Q: What is the target, and where does the binder sit on it?

A: It is a Xanthomonadaceae protein containing a translation elongation factor EFTs/EF1B dimerisation domain. The site spans a helical surface and neighbouring strands and loops.

Q: The target sequence is: MNYTDRFIESYVHNGGIGVLIELGVSDPLIVKSDAFRQLAKDLAIHIAAMAPATVDDLMQQPFAKDPELTINKLVAMAADDFRDKIIILRFVRWSTEVQGPLQPEPPKSPAVIYNLRNPR

The starting minibinder, 63 residues long, is: MSKKERKLFEVTLKFFRNLLPEEVRKAAGSEEEAVKAVEENAPEFAPELRKSIERMKELLKKQ

A model of the two together, with the target as the first chain:
């Protein structure tokens, strides 16, 4: 284990895809930097688009902005720049497309009936 | 288009296709149709992706 702090980033694409990713670092100051926050966002957006099944799958995928880089290499380069270790700990991706049984199921009835006088 | 440019185009297009609504993605059967669908849906993408969309469009023109 080579981290002492965690950072969670999210990305929601147009109400249809939601992602959370958790990164581990050793220096708590790097999570405040713009460069680290952009890395975290790039990873969340990548997961939304490329739907890796596991962290190992994610690490081997090409980065869309520079596909000669895998995600593993992208993160390693960022870690070198910060003189720290950056670890992808876990992620989750939800999609509103059919994925099999969910619990609880979304209602199939008409949309929640708001008070129609002024539903704002 | 060079081998590197072709790989960039293919990875970028897959990235954006996967973010399109399902019905739009299914309707766009060719690369030209898919790039057009991505362009039409550009406001739905995170703003930092705009340069990647423009680069993808430029690569398609080289075909």
């Amino acid at each position: 284990m080579n981290y002492t702090d965690r950072f969670i980033e999210s990305y929601v694409h147009n109400g249809g895809i939601g992602v959370l990713i958790e990164l581990g670092v050793s220096d708590p100051l790097i999570v405040k930097s713009d460069a680290f926050r952009q890395l975290a966002k790039d990873l969340a957006i990548h997961i939304a688009a490329m739907a890796p099944a596991t962290v190992d799958d994610l690490m081997q995928q090409p980065f869309a902005k520079d596909p000669e880089l895998t995600i593993n290499k992208l993160v390693a380069m960022a870690a070198d720049d910060f003189r720290d270790k950056i670890i992808i700990l876990r992620f989750v991706r939800w999609s509103t497309e059919v994925q099999g049984p969910l619990q609880p199921e979304p209602p199939k009835s008409p949309a929640v009936i708001y008070n129609l006088r002024n539903p704002r | 288009m060079s081998k590197k440019e072709r790989k960039l185009f293919e990875v970028t297009l897959k990235f954006f296709r996967n973010l399109l609504p399902e019905e739009v993605r299914k309707a766009a059967g060719s690369e030209e149709e898919a790039v057009k669908a991505v362009e039409e849906n550009a406001p739905e993408f995170a703003p930092e992706l705009r340069k990647s969309i423009e680069r993808m469009k430029e690569l398609l023109k080289k075909q």

How are substitutions in the binder judged?

A: Each step is compared with the template, the best design so far. All structures and outcomes are computed predictions, not measurements.

Q: Can you tell me whether predicted binding gets worse or better with K4R?

A: Worse, most likely. Both lysine and arginine reach from the binder's first helix to form a salt bridge with target E68, so the contacts do not explain the drop.

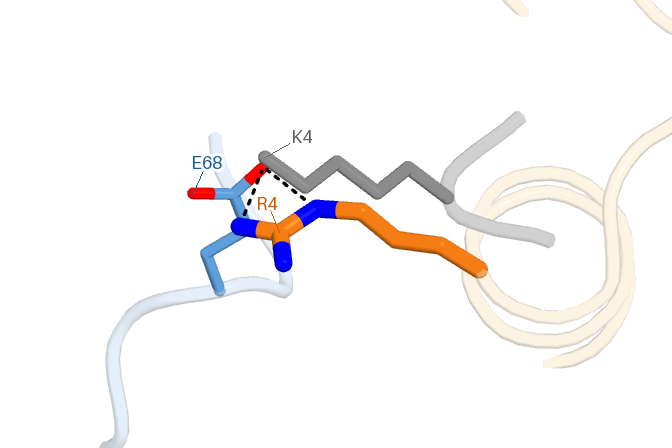
K4R beside target E68, with the old side chain gray, the new one orange and the target's residues blue. Each close-up shows one of several predicted models, with close polar atoms joined by dashes; a bond that most other predictions lack is treated as absent in the text.

Q: Would V24A be expected to bind better or worse than the template?

A: Far worse. V24, in helix 2, has no lasting contact with the target, yet the variant has no reliable placement. Valine's extra bulk may support the binder's own fold.

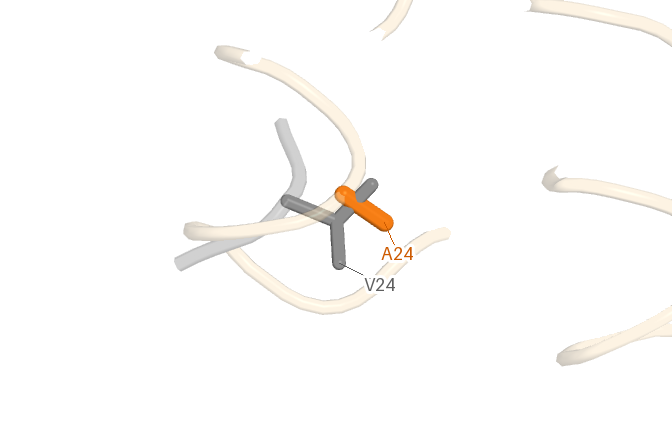
V24A, with no target residue near enough to draw.

Q: Does L8Y/N18I/L19R bind less well in the predictions?

A: Yes, much less well, and its position becomes uncertain. In the template's first helix, L8 rests on target P67, N18 hydrogen-bonds to the backbone of target A49, and L19 lies against target H13, A48 and A49. Isoleucine cannot form a side-chain hydrogen bond, and arginine may suit those alanines poorly, but no single cause is isolated.

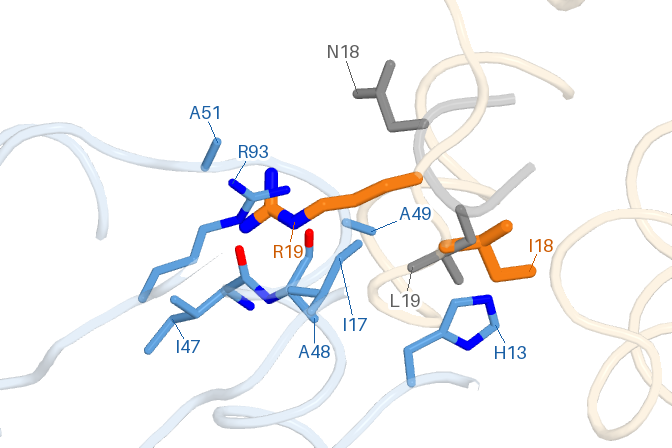
L19R and N18I overlaid on the template's pose, near target H13, A48 and A49.

Q: In which direction does R55A push modelled binding?

A: Downward. R55 reaches from helix 4 to hydrogen-bond with the backbone of target K65. Alanine is short, nonpolar and keeps no regular contact, which probably accounts for the loss.

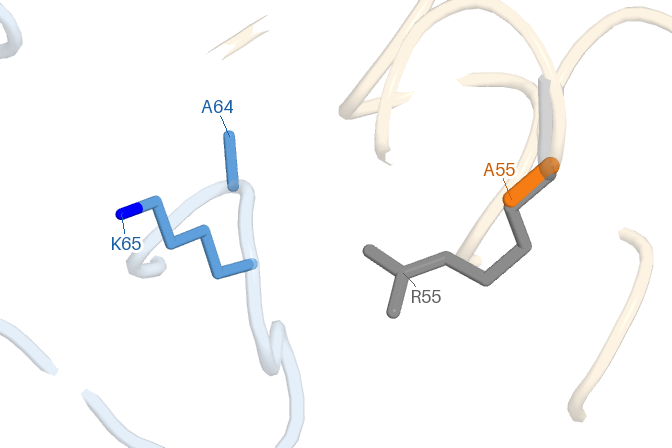
R55A near target A64 and K65.

Q: Is predicted binding lower or higher after K14R/L19Q/A46M?

A: Much lower, with no dependable bound arrangement. In the template, K14 leans on target M50, while loop residue A46 grazes target Y11 and I45. Making L19 polar could weaken its packing, and methionine could crowd the loop.

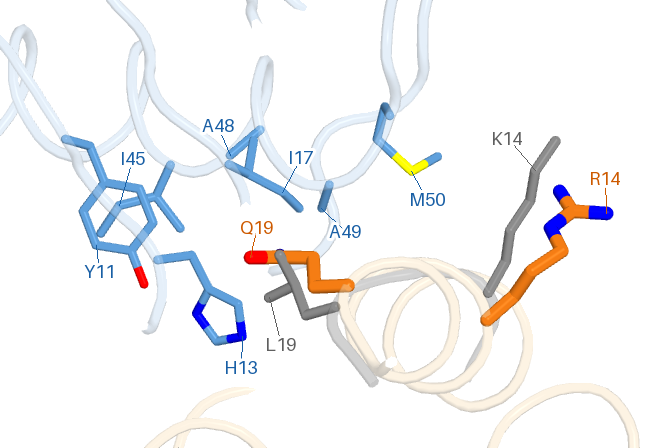
L19Q and K14R overlaid on the template's pose, near target H13, A49 and M50.

Q: Does computed binding get worse or better with S30T?

A: Better, most likely, so S30T joins the template. Neither serine nor threonine in this binder loop steadily touches the target, leaving the gain unexplained by contacts.

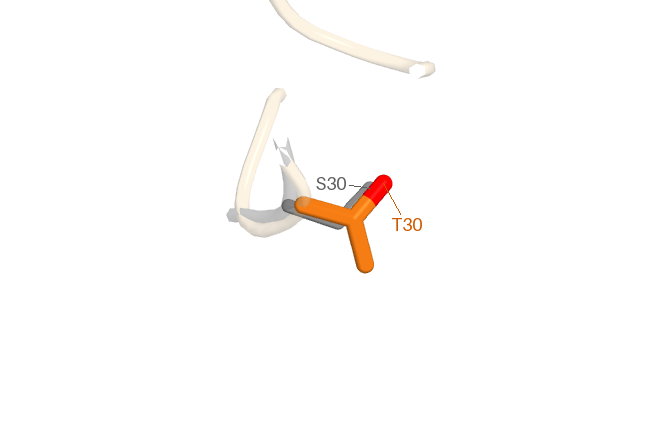
S30T, with no target residue near enough to draw.

Q: Would R50G be expected to bind better or worse than this template?

A: Far worse. Neither residue holds a contact with the target. Glycine tends to destabilise helices, so the cost may lie in loosening the binder's helix 4.

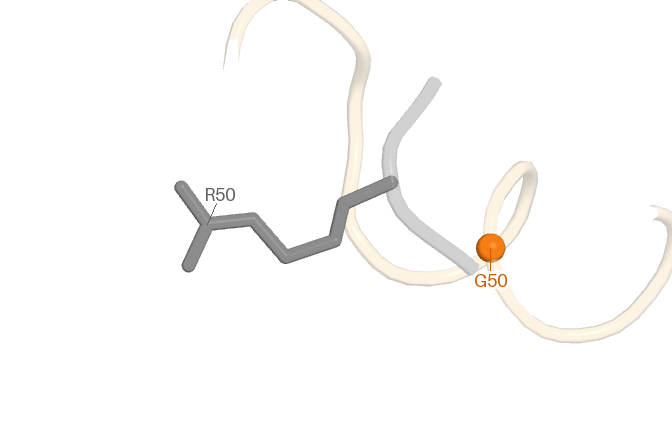
R50G, with no target residue within drawing range.

Q: Is F15M/L20Q/E44D/F45Y predicted to bind less well?

A: Yes, much less well, and it cannot be placed with confidence. The template's F15 covers a nonpolar patch of target I45, A49, M50 and A64. Its L20 brushes target E97, its E44 hydrogen-bonds to target N14, and its F45 meets target H13. Disturbing both aromatic residues may matter, but the effects cannot be separated.

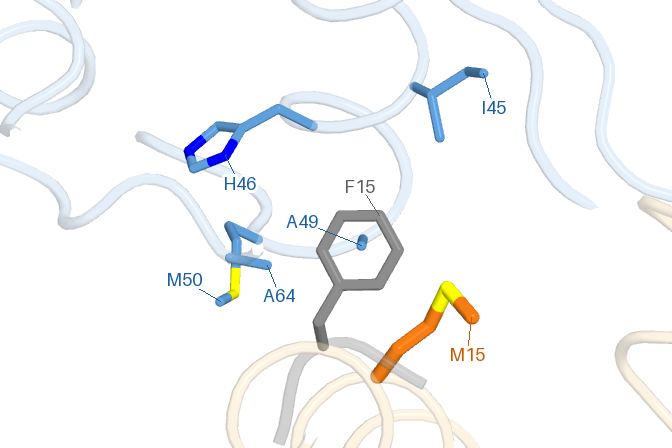
F15M overlaid on the template's pose, near target I45, A49, M50 and A64.

Q: Which way does L8Y/F15G/L19N/L49M push modelled binding?

A: Sharply downward, and the binder sits differently. G15 loses the phenylalanine's contacts, N19 meets target Q61 instead of H13, A48 and A49, and Y8 shifts from target P67 to E68. In helix 4, M49 leaves target I45 for A64, K65 and P67. Removing two hydrophobic side chains from helix 1 plausibly releases the original arrangement.

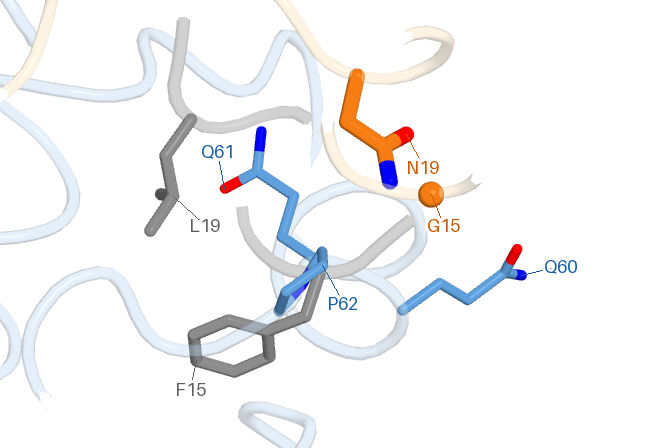
L19N and F15G, with the old binder laid onto the new pose, near target Q60, Q61 and P62.

Q: Is expected binding lower or higher after L19Q/R25P/A46V?

A: Much lower, with no trustworthy placement. L19 again turns polar, and A46, which rests on target Y11, grows a branch. Proline removes the charge that R25 pairs with target E97 and may also kink helix 2. Any of these could contribute.

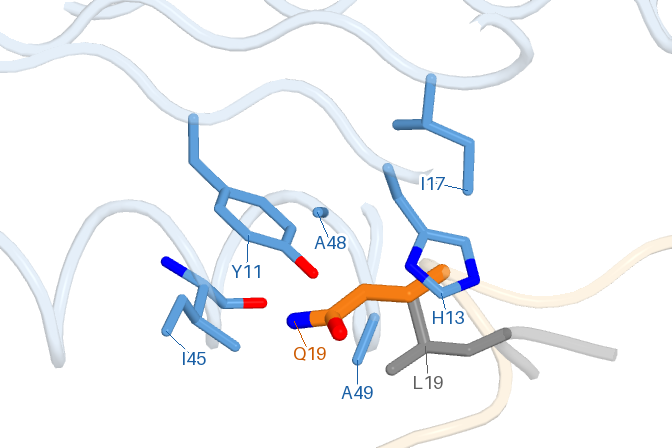
L19Q overlaid on the template's pose, near target H13, A48 and A49.

Q: Can you tell me whether predicted binding gets worse or better with T12L?

A: Much worse, most likely. T12, in helix 1, hydrogen-bonds to the backbone of target A64. Leucine has no hydroxyl, and the variant's position is uncertain, suggesting that nothing in this template makes up for that bond.

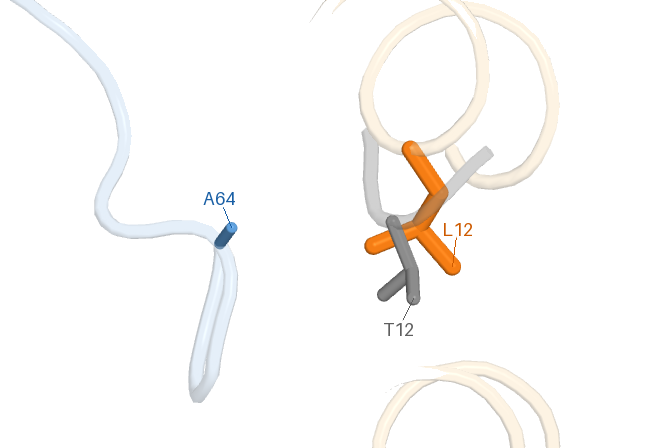
T12L beside target A64.

Q: Would L8F/V11A/F15Y/E48D be expected to bind better or worse than the template?

A: Far worse, without a reliable fit. The template's V11 nestles against target P62, A64 and P67, and its E48, in helix 4, touches target I45. Shrinking V11 while enlarging L8 and F15 on either side may spoil the shape of helix 1's binding face.

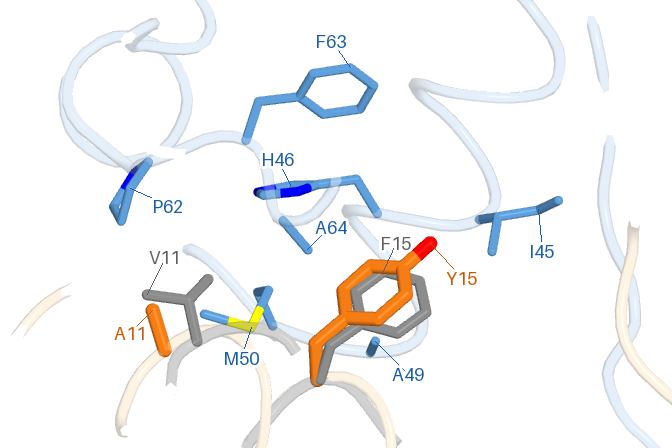
F15Y and V11A near target I45, M50, P62 and A64.

Q: Does V11T/F15A/E44D/A46P bind less well in the predictions?

A: No, about as well, and the template stays. A15 only skims the nonpolar patch, T11 loses target A64, and D44 touches target N14 without a hydrogen bond. Binder T12 loses its hydrogen bond too. Meanwhile, P46 reaches target I45 as well as Y11, and binder E48 gains a hydrogen bond to target Q38, which may offset the losses.

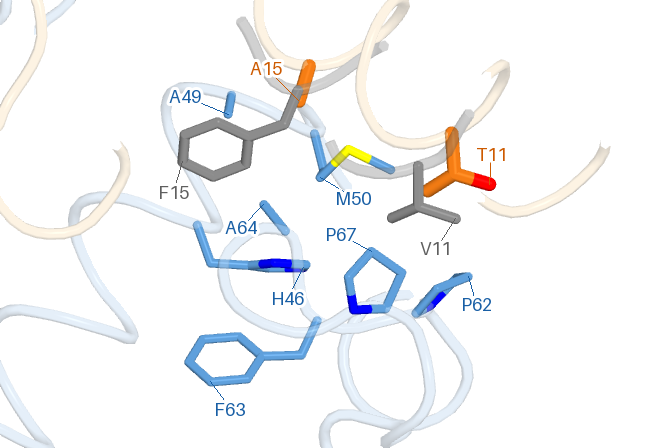
V11T and F15A near target A49, M50, P62 and P67.

Q: In which direction does V11T/F15A/E23D push computed binding?

A: Steeply downward. T11 keeps only target P62, A15 keeps only target M50, and binder K4 loses its salt bridge. Position 23, in helix 2, has no stable contact either way. The previous step shares V11T/F15A, so either A46P or E44D may cushion that pair, or E23D carries its own cost.

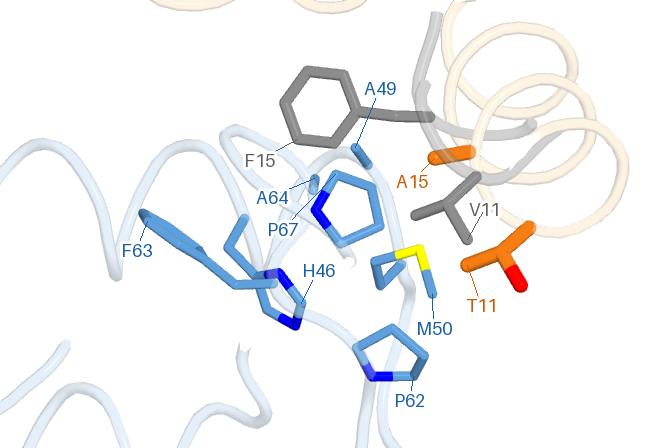
F15A and V11T near target M50, P62, A64 and P67.

Q: Is predicted binding lower or higher after L8I/T12L/A46P?

A: Higher, and all three enter the template. I8 stays on target P67, L12 trades threonine's hydrogen bond for nonpolar contact with target A64 and P67, and P46 spans target Y11 and I45. Binder F15 lets go of target I45, while binder E48 bonds to target Q38. Since T12L alone does badly, leucine apparently needs I8, P46 or both, perhaps because a rigid proline steadies the fit.

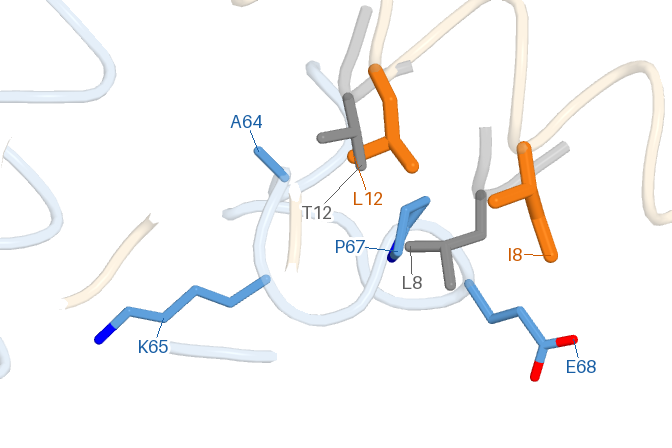
L8I and T12L near target A64, K65, P67 and E68.

Q: Does modelled binding get worse or better with F15A/P43D/E48D?

A: Most likely neither, so the template is unchanged. A15 only grazes target A49, M50 and A64, and binder K4 loses its salt bridge. D48 keeps the bond to target Q38 and stays near the like-charged target D42. It and binder L49 both pick up target I45, possibly compensating. Position 43, in helix 3, makes no lasting contact.

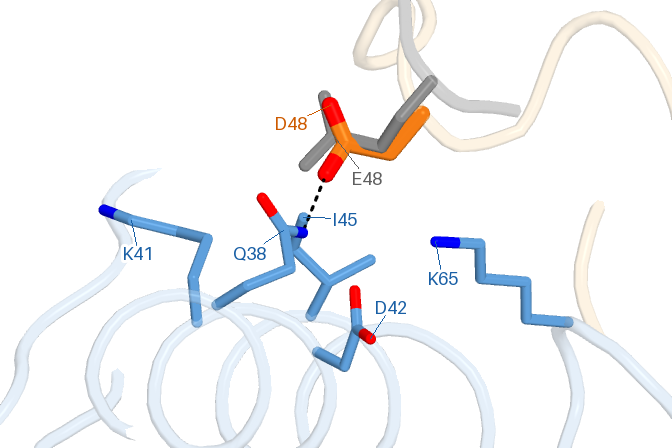
E48D near target Q38, D42 and I45.

Q: Would L12F/P46Q/R55V be expected to bind better or worse than the template?

A: Far worse, with no convincing placement. R55 only brushes target P67 in this template, so suspicion falls more on the other two. Phenylalanine may be too large beside target A64 and P67, and glutamine gives up proline's ring against target Y11 and I45.

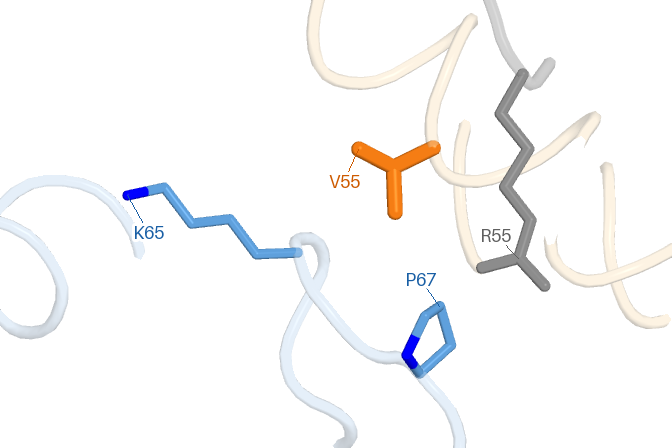
R55V overlaid on the template's pose, near target K65 and P67.

Q: Is K4R/L12I/A42R/E48S predicted to bind less well?

A: No, it is predicted to bind better, and it becomes the template. R4 keeps the salt bridge with target E68, which binder I8 now also touches. I12 holds target P67 but leaves A64, and R42, in helix 3, has no steady partner on the target. S48 gives up the bond to target Q38 but removes a negative charge near target D42. That relief is a plausible benefit, though it is not tested alone.

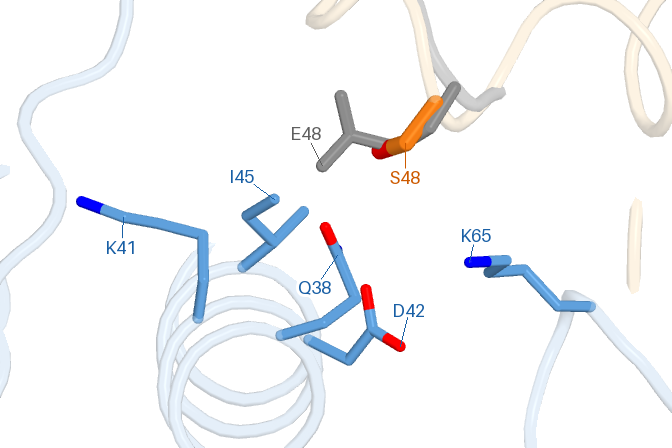
E48S near target Q38, D42, I45 and K65.

Q: Which design is best overall?

A: That one, carrying K4R/L8I/T12I/S30T/A42R/A46P/E48S. Its predicted binding is far better than the start's, and its interface is confidently modelled.

Its sequence is: MSKRERKIFEVILKFFRNLLPEEVRKAAGTEEEAVKAVEENRPEFPPSLRKSIERMKELLKKQ

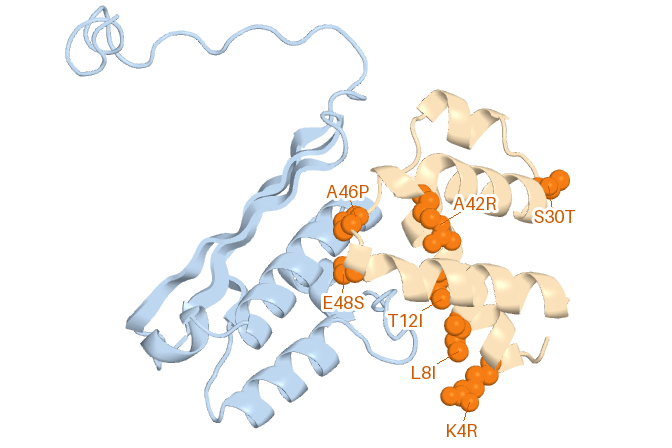
The final complex, with the target pale blue, the binder pale orange and side chains that differ from the start as orange spheres.

Q: What does this target want from a binder?

A: The predictions favor a largely nonpolar face on helix 1. Binder I8, V11 and I12 gather around target P67, F15 covers target A49, M50 and A64, and L19 lies against target H13, A48 and A49. From a binder loop, F45 meets target H13 and P46 meets target Y11 and I45. Alanine at binder position 15 and an aliphatic residue at 12 are tolerated only in designs that also have P46.

Around the edges, the favored design places positive side chains at 4 and 25, opposite target E68 and E97, although arginine alone does worse than lysine at 4. It keeps N18's hydrogen bond to the backbone of target A49, a small neutral residue at 48 near target D42, and threonine at 30.

The predictions argue against polar replacements for L19 and aromatic rings at 8, though both appear only alongside other substitutions. They also disfavor trimming V24 or R50, which seem to matter without steadily touching the target.